A binder for this site on YneQ, from Bacillota, faces a mixed chemical problem: the surface is largely loop, with greasy side chains lying among charged ones and exposed backbone groups that need hydrogen-bond partners.

Target sequence: MAFGISRKELTAWKQKVKAGEVAFLTHFWLDDRFPDCNTVTKAGCIDIQKLVLWGKNYDLPPEWIDQKDGLPHFDLFGEKQKYILEQEGEWQQIERFQL

Starting 80-residue minibinder: SPYEGLSAAELERLFEAIQDTMTGMFEELIAVQRAARAGDKGSPYARSAAERKQMRADFLKIMKVQQARYDDMWRLVDAQ

In silico complex, binder last:
């Protein structure tokens, strides 16, 4: 489900999320609702309370947390996507996907 | 599942083929959108608004098919 990344990268992200880290995975993405967006960043953590508190730092409402596949995460896109990745020091993902 | 019985090497080749195809399609879409945003009508990626809309619609259909293949193959790897 995550195009533009290897299976190894996806597995590594899932392992960090399951370990209780707030971890970031940027990939190609299309959604009819957002015709100008071609990428999304999953910001995930298995610890929902930790993810809620982390999201407050960026004005992300807890209601936006997606729990699909048992890995709670925010979907970050648009202006917030690049800003958050910059604040979190995720420069390699910004460069790779030309955010 | 059409992927049952494939070796690990065969599955890995299919994962790579799907990723290569999708990466190429997304890179083209991104280049088309960048040319449009820049107003660069001389770009080899210049397209009309109607063409960009159709390209994205076609891409969504392809993406959904490849997602289903990817998820099916991933499930088989996880079961091992």
């Amino acid at each position: 489900m995550a195009f533009g990344i290897s299976r190894k990268e996806l597995t590594a992200w899932k392992q960090k999320v399951k370990a209780g880290e707030v971890a970031f995975l940027t990939h190609f993405w299309l959604d009819d609702r957002f015709p100008d967006c071609n990428t999304v960043t999953k910001a995930g953590c298995i610890d929902i309370q930790k993810l809620v508190l982390w999201g407050k730092n960026y004005d992300l409402p807890p209601e936006w947390i997606d729990q699909k596949d048992g890995l709670p995460h925010f979907d970050l896109f648009g202006e917030k996507q690049k800003y958050i990745l910059e604040q979190e020091g995720e420069w390699q993902q910004i460069e790779r996907f030309q955010l | 599942s059409p992927y049952e019985g494939l070796s690990a090497a065969e599955l890995e080749r299919l994962f790579e083929a799907i990723q290569d195809t999708m990466t190429g399609m997304f890179e083209e879409l991104i280049a088309v959108q960048r040319a449009a945003r820049a107003g660069d009508k001389g770009s080899p990626y210049a397209r009309s608004a109607a063409e960009r809309k159709q390209m994205r619609a076609d891409f969504l259909k392809i993406m959904k098919v490849q997602q289903a293949r990817y998820d099916d193959m991933w499930r088989l790897v996880d079961a091992q």

All structures and binding outcomes here are computed, not measured. Each mutant is made from, and compared with, the reference, meaning the best design so far. Edits always refer to the binder.

Is the Leu60→Phe mutant a better binder than the reference?

Result: No, they are predicted to be on par. In helix 2, either side chain rests against target Leu30. The ring also reaches target Asp32, with no evident benefit.

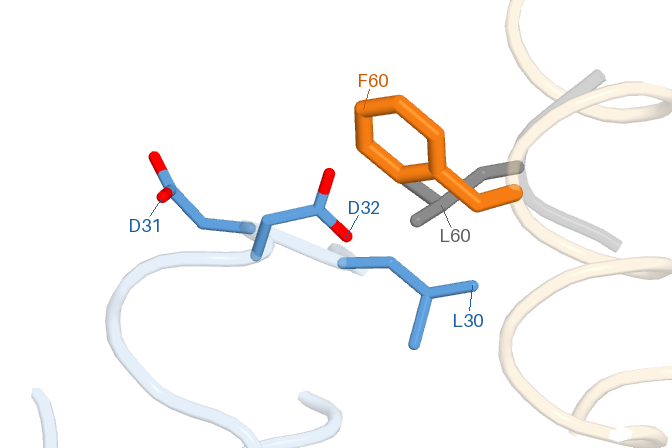
Leu60→Phe beside target Leu30 and Asp32, with the old side chain gray, the new one orange and target residues blue. Here and below, any dashes link polar atoms that lie close in one sampled model; only those that persist from model to model count as bonds in the text.

Is Tyr70→Leu bad news for binding?

Result: Yes, predicted binding is far worse. The helix 2 tyrosine only grazes target Met1, Phe3 and Arg7, and leucine keeps no steady contact. Distant hydrogen bonds to target Asn38 and Phe34 also vanish; the light local contacts alone hardly explain the drop.

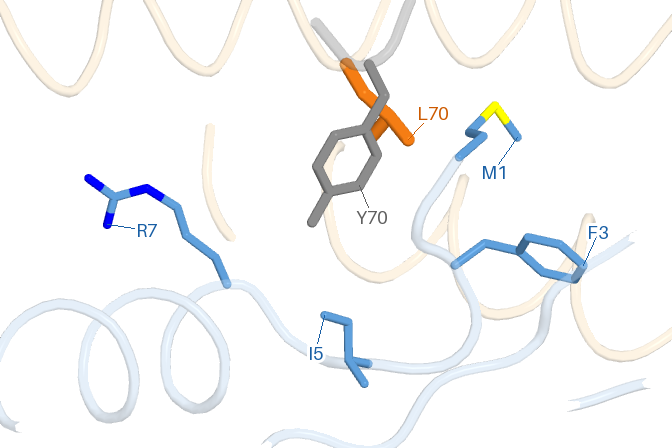
Tyr70→Leu near target Met1, Phe3 and Arg7.

Is binding impaired by Phe26→Ile?

Result: Yes, the prediction is that it is impaired. From helix 1, phenylalanine spans target Phe28, Trp29 and Leu30. Isoleucine reaches only Phe28, probably leaving this hydrophobic patch less well covered.

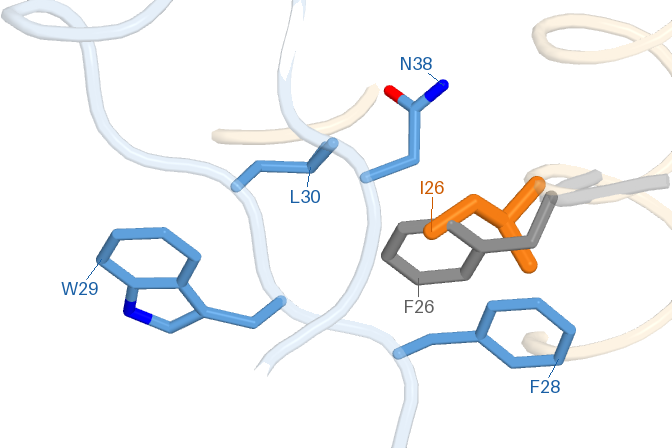
Phe26→Ile with target Phe28, Trp29 and Leu30.

Does Gln19→Asn leave the target more firmly bound?

Result: Yes, more firmly as modelled, and this mutant becomes the reference. The shorter helix 1 amide keeps hydrogen bonds to the backbone of target Gly4 and Ile5 while releasing Ala2 and Phe3. It may let the target's N-terminus settle better, since binder Gln67 and Trp74 gain contacts with Met1, and binder Tyr70 with Phe3.

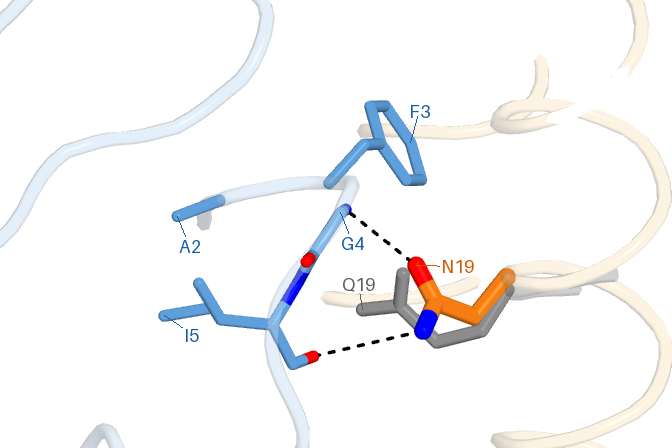
Gln19→Asn along target Ala2 to Ile5.

Does Gln66→Ser/Tyr70→Trp make a better binder?

Result: No, it is predicted to be poorer. In helix 2, serine still meets target Phe3, but position 70 loses that ring and retains only target Met1. Reduced packing there may contribute, though neither edit is tested alone.

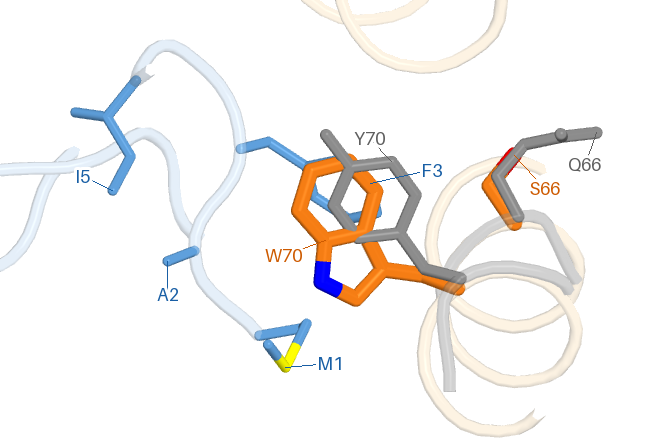
Gln66→Ser/Tyr70→Trp near target Met1 and Phe3.

Is Phe26→Val/Ile30→Ala bad news for binding?

Result: Yes, the computed loss is large. Valine trades target Trp29 for Phe3, while alanine leaves target Phe28 and scarcely reaches Asn38. Shrinking two neighbors on helix 1 probably underfills the interface, and hydrogen bonds to target Gln98 and Asp36 go too.

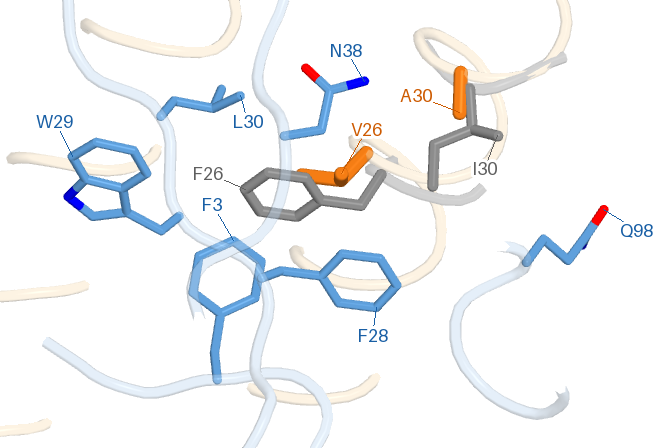
Phe26→Val/Ile30→Ala with target Phe28, Trp29 and Asn38.

Is binding impaired by Arg56→Met/Gln67→Lys?

Result: Yes, modelled binding is impaired. From helix 2, arginine donates hydrogen bonds to the backbone of target Asp31, Phe34, Pro35 and Cys37. Methionine lies against target Leu30 and Pro35 but cannot replace those bonds. That is a plausible cause, although lysine also forfeits a backbone bond to target Met1.

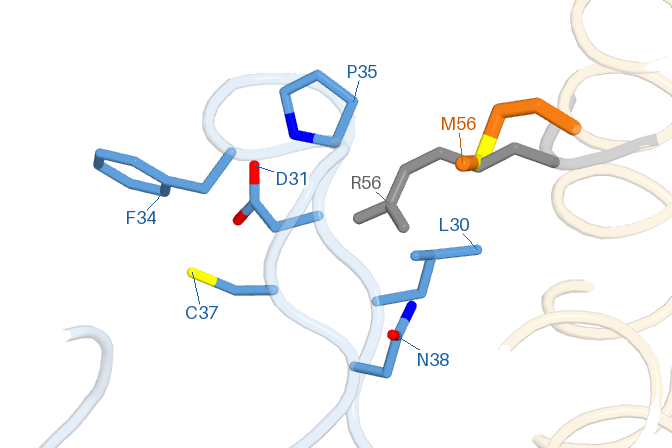
Arg56→Met beside target Asp31, Phe34, Pro35 and Cys37.

Does Ile30→Tyr/Gln66→Phe hold the target more firmly?

Result: No, far less firmly in the prediction. Tyrosine abandons isoleucine's contacts with target Phe28 and Asn38 for Gln98 and a backbone hydrogen bond to Phe97, suggesting a poor fit in the original space. Position 66 still touches target Phe3, but may share the blame.

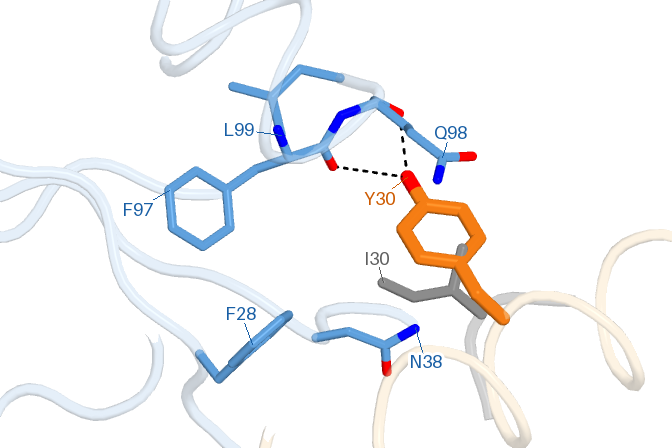
Ile30→Tyr among target Phe28, Asn38, Phe97 and Gln98.

Is the Tyr70→Trp/Trp74→Glu mutant a better binder?

Result: No, it is computed to be about level with the reference. On helix 2, Glu74 replaces packing against target Met1, Arg7 and Leu10 with a salt bridge to Arg7. Position 70 exchanges target Phe3 for Arg7, and gains and losses may cancel.

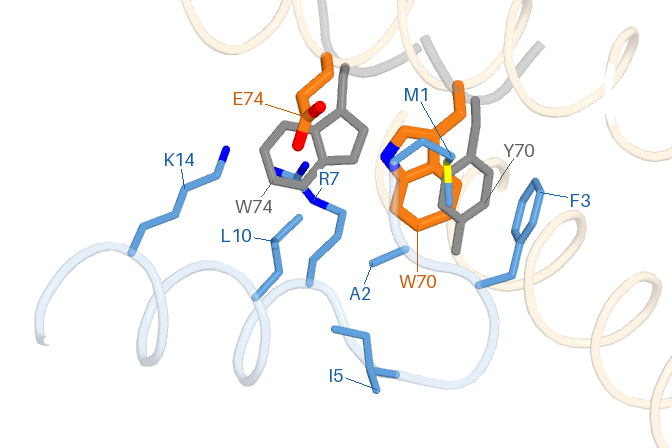
Tyr70→Trp/Trp74→Glu near target Met1, Phe3, Arg7 and Leu10.

Is Gln67→Asp bad news for binding?

Result: No, neither good nor bad by prediction. This helix 2 position gives up its packing and backbone hydrogen bond with target Met1 and meets Phe3 instead, so that bond seems dispensable.

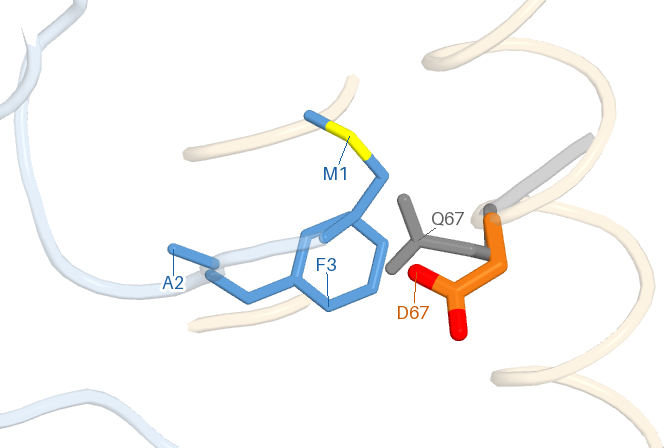
Gln67→Asp beside target Met1, Ala2 and Phe3.

Is binding impaired by Phe26→Arg?

Result: Yes, it is expected to weaken. Arginine keeps target Phe28 and hydrogen-bonds to Asn38 and the Phe97 backbone, but leaves Trp29 and Leu30, and the binder shifts on the target. Polar bonds apparently do not repay the lost hydrophobic cover.

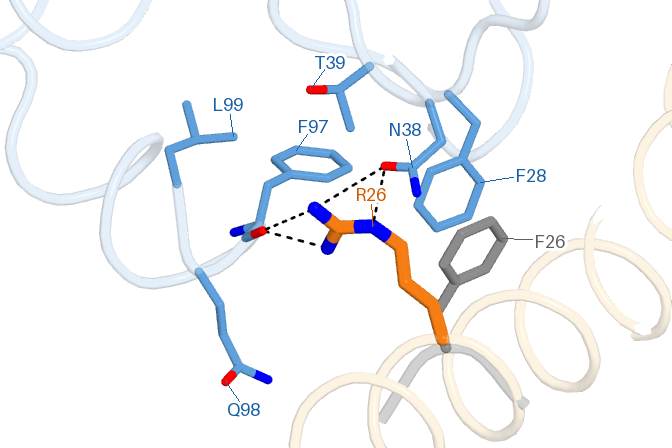
Phe26→Arg near target Phe28, Asn38 and Phe97, with the old binder laid onto the new pose.

Does Phe26→Trp/Arg34→His leave the target more firmly bound?

Result: No, less firmly as computed. The larger ring retains target Phe28 but meets Asn38 and Thr39 in place of Trp29 and Leu30. Further along helix 1, histidine loses the hydrogen bond to target Gln98. Either change could contribute.

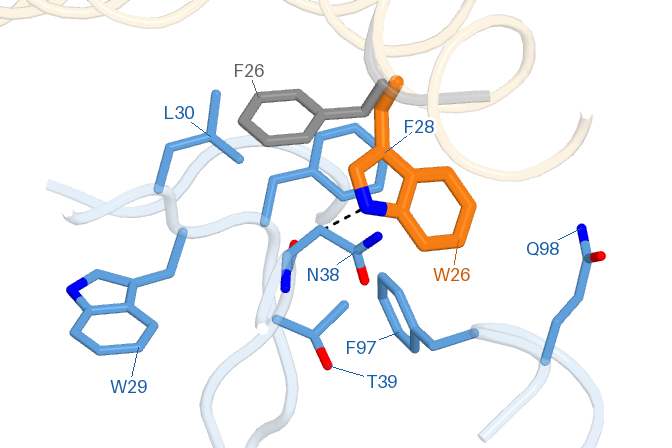
Phe26→Trp with target Phe28, Trp29, Leu30, Asn38 and Thr39.

Does Gln33→Met/Met63→Val make a better binder?

Result: No, the predictions are on par. In helix 1, position 33 loses hydrogen bonds to target Pro35 and Asn38. In helix 2, valine leaves target Trp29 and only brushes Phe3 and Leu30. The contacts do not explain why this is tolerated.

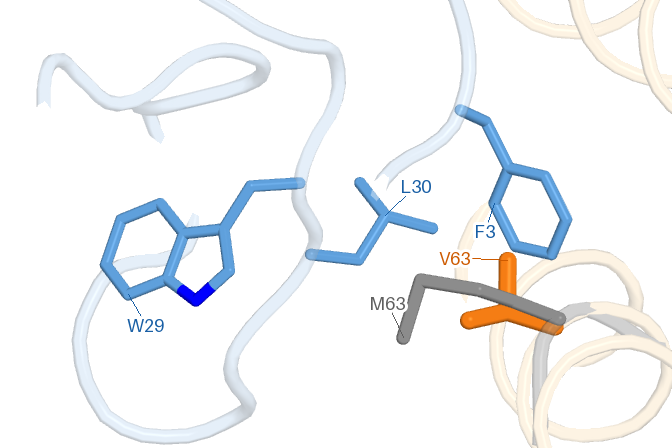
Met63→Val facing target Phe3, Trp29 and Leu30.

Is Phe26→Val alone bad news for binding?

Result: Yes, predicted binding falls. Valine touches target Phe3, Phe28 and Leu30 but misses Trp29. The loss is smaller than when Ile30→Ala accompanies it, which suggests that binder Ile30 makes its own contribution.

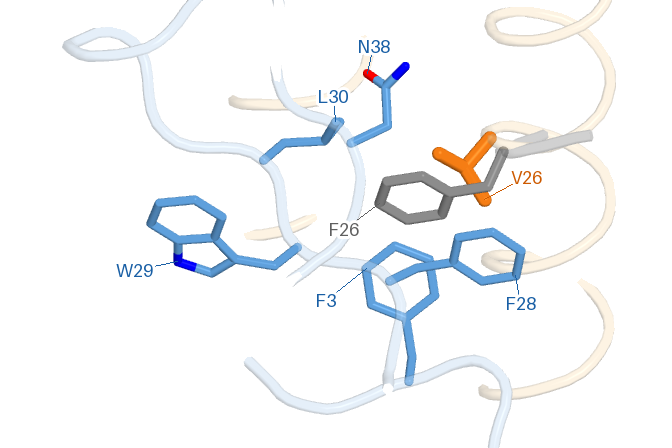
Phe26→Val with target Phe3, Phe28, Trp29 and Leu30.

Is binding impaired by Phe15→Met/Arg34→Glu?

Result: No, modelled binding is preserved. On helix 1, methionine only skims target Arg7, where phenylalanine packs, and glutamate drops the hydrogen bond to target Gln98. Neither contact appears essential.

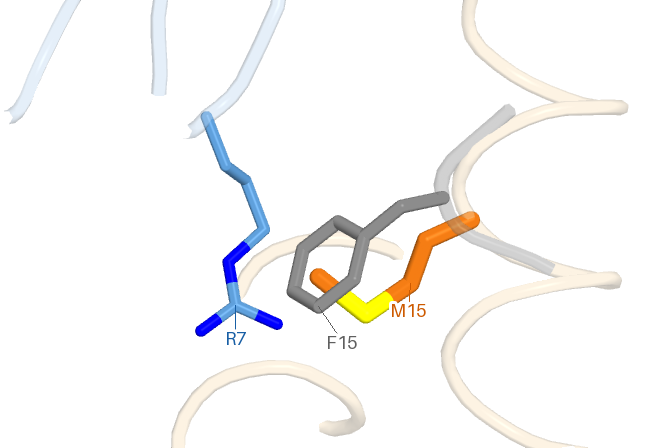
Phe15→Met beside target Arg7.

Does Phe15→Met/Trp74→Glu hold the target more firmly?

Result: Yes, more firmly by prediction, and both edits join Asn19 in the reference. Met15 lies against target Arg7, while Glu74 swaps tryptophan's packing for a salt bridge to that arginine, joined by binder Asp78. Surrounding the positive charge with acids plausibly helps. However, each edit also appears in a neutral pair, so neither earns sole credit.

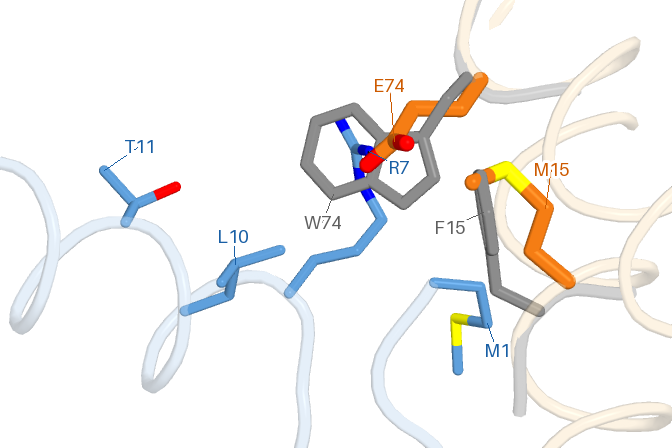
Phe15→Met/Trp74→Glu around target Met1, Arg7 and Leu10.

Is the Phe59→Leu/Met63→Gln mutant a better binder?

Result: Yes, it is predicted to be far better and becomes the reference. In helix 2, leucine settles against target Leu30, which phenylalanine hardly reaches. Glutamine keeps target Leu30, trades Phe3 for Trp29 and adds a hydrogen bond to the Leu30 backbone. Binder Leu29 and Arg56 also close in on Leu30. Snugger packing and a satisfied backbone group probably explain the gain, though the edits' shares are unknown.

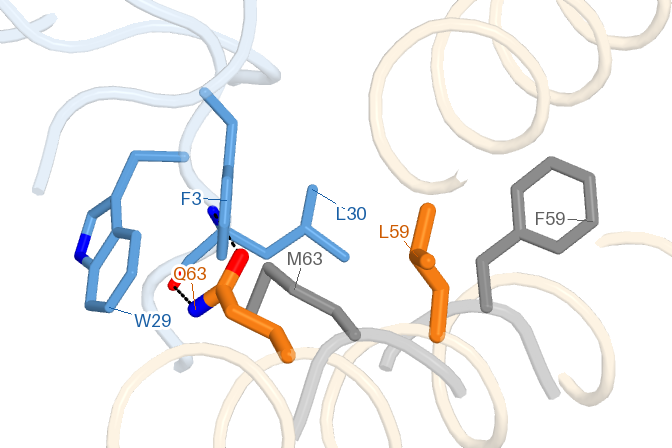
Phe59→Leu/Met63→Gln with target Phe3, Trp29 and Leu30.

The best design overall carries Phe15→Met/Gln19→Asn/Phe59→Leu/Met63→Gln/Trp74→Glu and is predicted to bind far better than the start, with a confidently modelled interface.

Final sequence: SPYEGLSAAELERLMEAINDTMTGMFEELIAVQRAARAGDKGSPYARSAAERKQMRADLLKIQKVQQARYDDMERLVDAQ

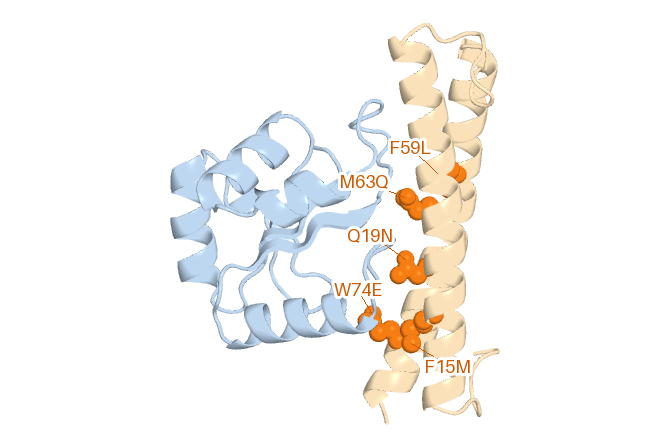
The final complex, with the target pale blue, the binder pale orange and side chains that differ from the start as orange spheres.

The predictions favor a closely fitted cover over target Phe28, Trp29 and Leu30. On the binder, that means phenylalanine at 26, isoleucine at 30, and leucine at 59 paired with a glutamine at 63 that both packs and hydrogen-bonds. For exposed target backbone, they favor a short amide at binder position 19 and, probably, arginine at 56. Around target Arg7, they favor binder Glu74 together with Met15, and Tyr70 retained.

They argue against smaller aliphatic or positively charged side chains at binder position 26, where every replacement tried loses target Trp29, and against leucine at 70. Tryptophan at 26 and alanine or tyrosine at 30 also look unfavorable, though only paired edits test them. Binder positions 33, 34, 60 and 67 appear more forgiving.